Client: The target is the Veg protein from Bacillota: MPDYNAIGEIKDSLEQCVGKKIKLKANGGRKKVIEKEGILENTYPSLFIIRVDESSFSQRFTFNYADVLTKTVELTLIDDKQWNLAAK

The starting nanobody, numbered sequentially along its chain, is: QVQLQESGGGLVQPGGSLRLSCAASGSTSNIVLMGWYRQAPGKQREQVATILSDGLLYYADSVKGRFTISRDNAKNTVYLQMNSLKPEDTAVYYCNAEYLIGINQISSSWGQGTQVTVSS

Consultant: Every structure and binding effect here is computed, and none is measured.

Client: The first candidate is E98F, in CDR3. The glutamate lies against target I49 and forms a salt bridge with target R60.

Consultant: Computed binding goes up, making this the running best. F98 contacts both residues, although the salt bridge and binder S108's hydrogen bond to R60 disappear. A ring probably covers the isoleucine and the arginine's long stem better.

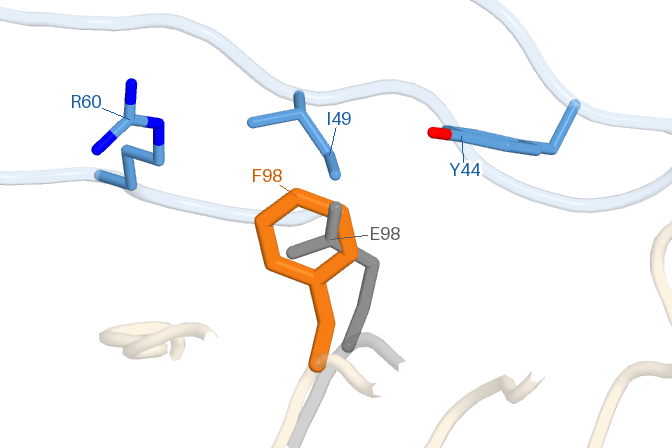
E98F beside target Y44, I49 and R60, with the old side chain gray, the new one orange and target residues blue. Dashes in these pictures mark polar contacts in a single prediction; the text goes by what most predictions agree on, which may be fewer bonds.

Client: What about D54V/N104E? D54, in CDR2, hydrogen-bonds to target S46. N104, in CDR3, touches target F63 and hydrogen-bonds to T62's backbone.

Consultant: It is a far poorer predicted binder, with no reliable placement on the target. Valine cannot keep the S46 bond, and a charge may sit badly beside F63; either could be responsible.

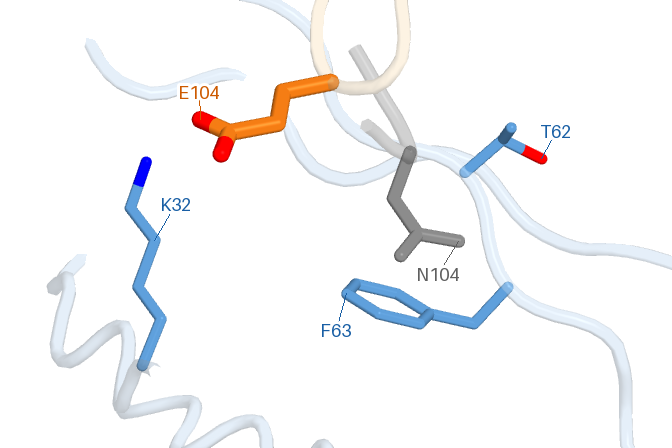
N104E overlaid on the earlier pose, near target K32, T62 and F63.

Client: And L52I/N104Y? L52, in CDR2, touches target Y44, P45, S46 and L47, while N104 meets T62 and F63.

Consultant: The pair is predicted to strengthen binding, and both edits carry forward. I52 touches only Y44 and P45. Y104 keeps the backbone-to-backbone bond with T62 and lies against F63. Aromatic packing may help, but neither edit is isolated.

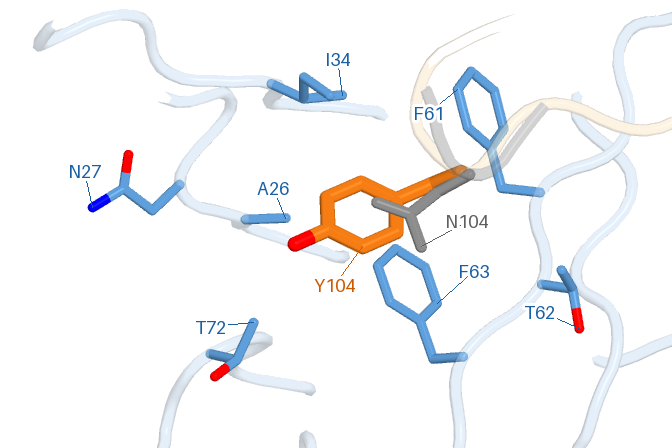
N104Y among target A26, N27, I34, F61, T62, F63 and T72.

Client: Next is V32Y, in CDR1, where valine only grazes target L47.

Consultant: Computed binding goes down sharply. Y32 reaches target L47 and T62, and binder L33 and I52 also meet L47, but I52 leaves Y44 and P45. The bulky ring seems to push CDR2 out of place.

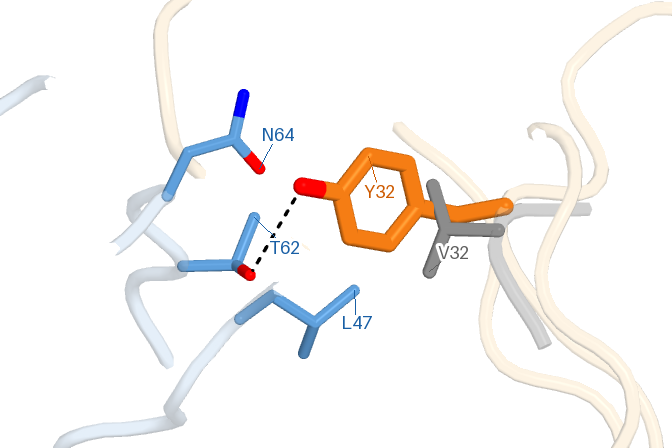
V32Y near target L47, T62 and N64.

Client: How does L33I/T50E/Y58R fare? L33 and T50 rest against target Y44, and Y58 against P45.

Consultant: Predicted binding is about level, so the running best stands. I33 adds target L47, E50 hydrogen-bonds to Y44, and R58 bonds to N42 and T43's backbone. Binder Y37 loses its bond to Y44, which may offset the gains, as may the cost of burying charges.

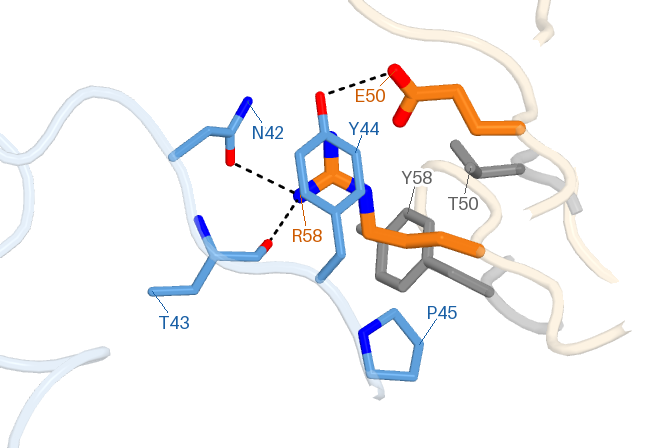
Y58R and T50E beside target N42, T43, Y44 and P45.

Client: Then T50V/L100R/Q105E? T50 contacts target Y44; in CDR3, L100 brushes target T62 and Q105 lies on F61.

Consultant: This is a better predicted binder and becomes the running best. V50 stays on Y44, R100 still only brushes T62, and E105 keeps F61 while hydrogen-bonding to target Q59. Binder Q47 now touches and bonds to Y44, which I52 leaves, and Y104 gains target A26. The new hydrogen bonds plausibly help, though no single edit can take credit.

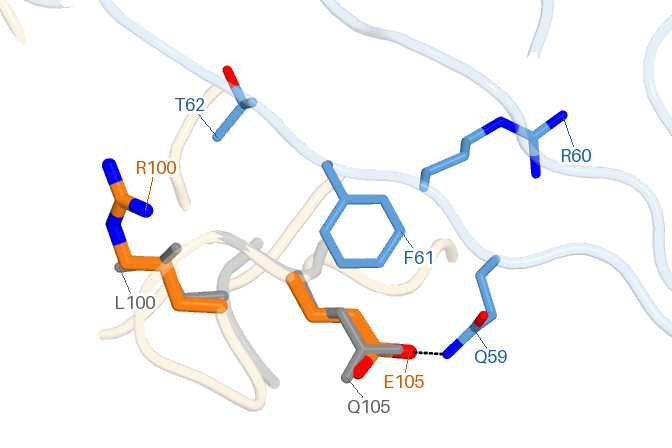
Q105E and L100R with target Q59, R60, F61 and T62.

Client: Consider L33E/I52L/D54S. The current residues meet target Y44, P45 and S46, respectively.

Consultant: It is predicted to weaken binding greatly, and no dependable complex emerges. A charge replacing the leucine against Y44 is one suspect, and the loss of D54 another.

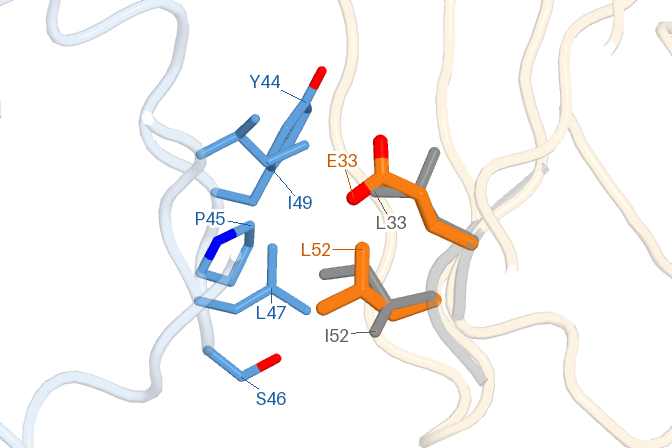
L33E and I52L superimposed on the earlier pose, near target Y44, P45, S46, L47 and I49.

Client: What of L33I/F98L/S108N? L33 touches target Y44, F98 covers I49 and R60, and S108 hardly reaches R60.

Consultant: Computed binding goes down a long way. I33 keeps Y44 and N108 remains marginal, but L98 only skims I49, and binder Q47 stops packing against Y44. Losing the ring is a likely cause, especially as L33I also appears in a neutral candidate.

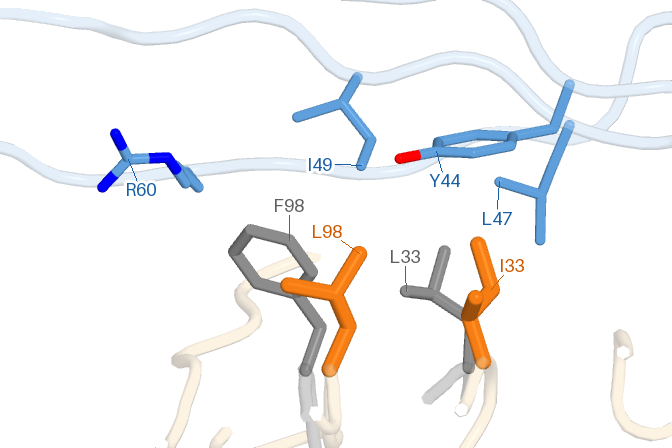
L33I and F98L with target Y44, L47, I49 and R60.

Client: How about I103Y? This CDR3 isoleucine makes faint contact with target G28 and I34.

Consultant: Computed binding is essentially unchanged, so I103 stays. Y103 settles against target G28 and G29, and binder E105 packs against Q59. These added contacts bring no evident benefit.

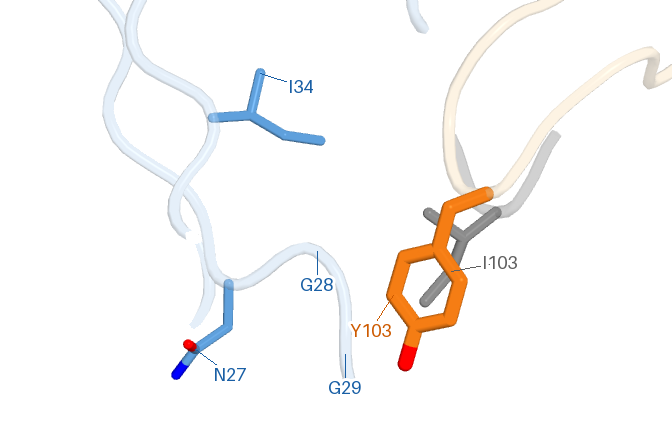
I103Y near target N27, G28, G29 and I34.

Client: And L33M/F98L/E105M? L33 sits on target Y44, F98 on I49 and R60, and E105 on F61 while bonding to Q59.

Consultant: That makes a poorer predicted binder. M33 retains Y44, M105 touches Q59 and F61 without the hydrogen bond, and L98 scarcely reaches either partner. Again the ring appears to matter, although the missing bond may contribute.

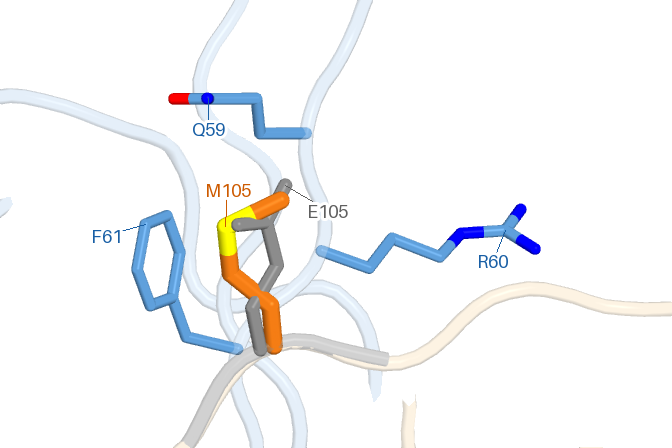
E105M beside target Q59, R60 and F61.

Client: Next comes V50M, at the valine resting on target Y44.

Consultant: It is about as good a predicted binder, and V50 stays. Methionine meets the same tyrosine, so its extra length apparently adds nothing.

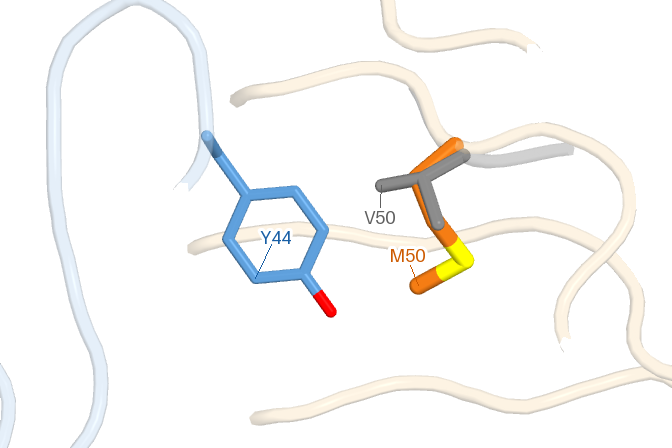
V50M against target Y44.

Client: What does Y104W do? The tyrosine now touches target A26, I34, F61 and F63, and hydrogen-bonds to the backbones of N27 and T62.

Consultant: Computed binding holds roughly steady, so Y104 remains. Tryptophan keeps that packing and the T62 bond, and trades the N27 bond for contact with N27 and G28. Either large ring seems to fill this patch.

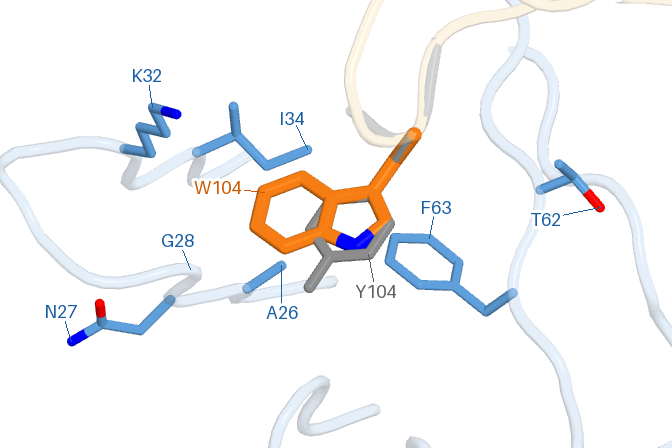
Y104W among target A26, N27, G28, K32, I34, T62 and F63.

Client: And D54W, at the aspartate bonded to target S46?

Consultant: This edit is predicted to weaken binding severely. Tryptophan touches S46 without a hydrogen bond. That suggests the site favors a small, charged acceptor over hydrophobic bulk.

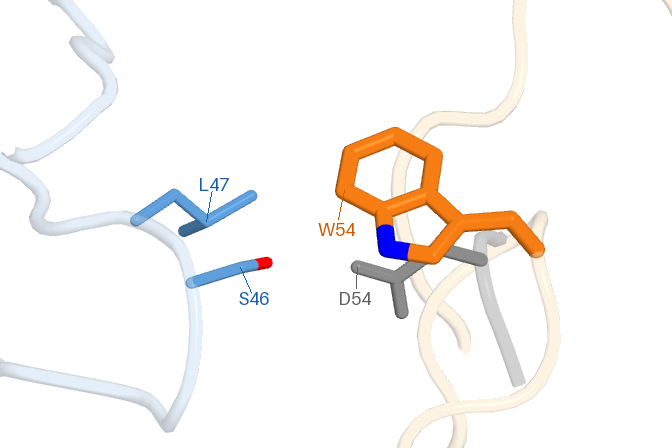
D54W beside target S46 and L47.

Client: Take V32A/D54S/Y104M. V32 grazes target L47, D54 bonds to S46, and Y104 spans the patch from A26 to F63.

Consultant: The result is a much poorer predicted binder. A32 has no stable contact, S54 hardly meets S46, and M104 retains only F63 and the T62 backbone bond. Losses at both 54 and 104 probably contribute.

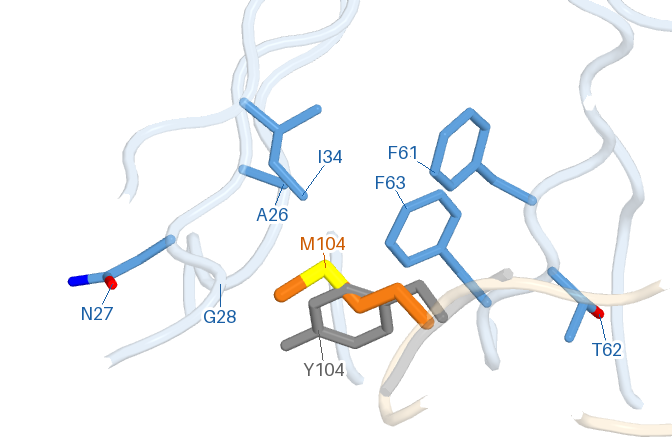
Y104M with target A26, N27, G28, I34, F61, T62 and F63.

Client: What about D54T/I106W? Besides D54's bond to target S46, this involves CDR3's I106, which touches target I49, R60 and T62 and pairs backbones with R60.

Consultant: Computed binding goes down steeply, leaving no trustworthy pose. Tryptophan may crowd the backbone pairing, but losing D54 could be enough by itself.

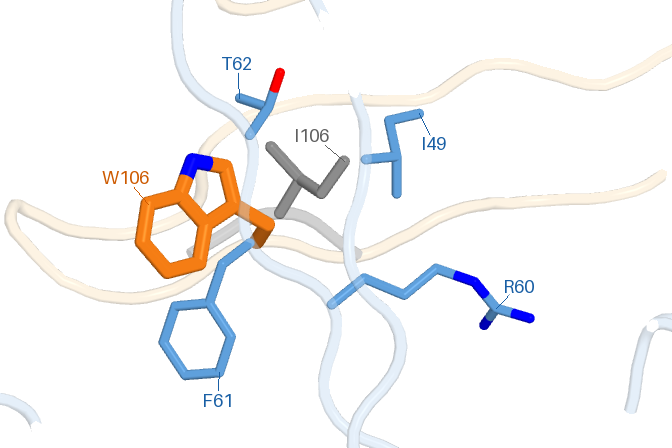
I106W placed on the earlier pose, near target I49, R60, F61 and T62.

Client: And I52Y/Y104H? I52 touches target P45, and Y104 covers A26, I34, F61 and F63 while bonding to N27 and T62.

Consultant: These edits are predicted to weaken binding substantially. Y52 adds target Y44, while binder Q47 loses its packing there. H104 keeps I34, F63 and backbone bonding to T62, but gives up A26, F61 and N27. The smaller, more polar ring may underfill the patch, though Y52 could share the blame.

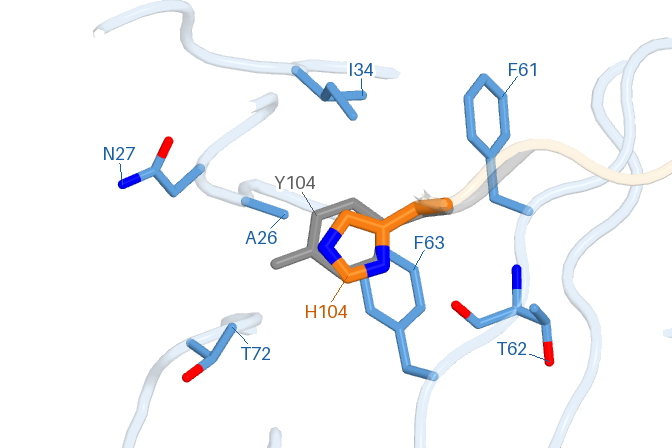
Y104H near target A26, N27, I34, F61, T62, F63 and T72.

Client: Which design is best overall?

Consultant: The one carrying T50V/L52I/E98F/L100R/N104Y/Q105E, a far better predicted binder than the start, with a confidently modelled interface: QVQLQESGGGLVQPGGSLRLSCAASGSTSNIVLMGWYRQAPGKQREQVAVIISDGLLYYADSVKGRFTISRDNAKNTVYLQMNSLKPEDTAVYYCNAFYRIGIYEISSSWGQGTQVTVSS

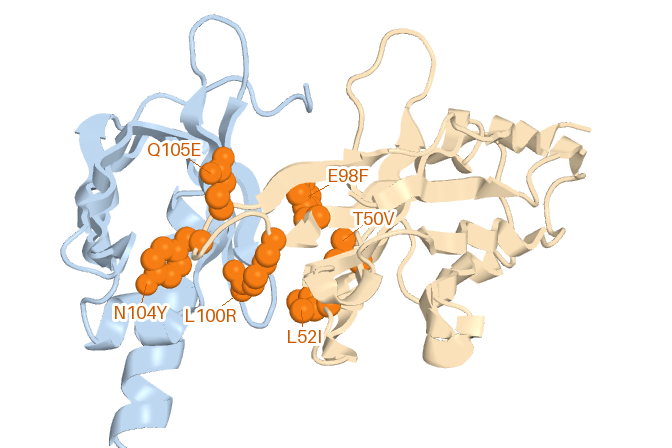
The final complex, target pale blue and binder pale orange, with side chains that differ from the start as orange spheres.

Client: What does this target want from a binder?

Consultant: The predictions favor a CDR3 that pairs with the target's strand, through backbone bonds from binder 104 to T62 and 106 to R60. Around it, they favor phenylalanine at 98 over target I49 and R60, and tyrosine or tryptophan at 104 against A26, I34, F61 and F63. The best design also has isoleucine at 106 and glutamate at 105, bonded to target Q59, though neither is tested alone.

Target Y44 and P45 form the other anchor. Binder L33 and valine or methionine at 50 pack against Y44, framework Y37 and Q47 hydrogen-bond to it, and I52 and L56 cover P45. Aspartate is favored at 54, bonded to target S46: every candidate replacing it is a much poorer predicted binder.

The predictions disfavor tyrosine at 32 and tryptophan at 54. Less certainly, since they come with other edits, they argue against leucine at 98, smaller side chains at 104, glutamate at 33, tyrosine at 52 and tryptophan at 106.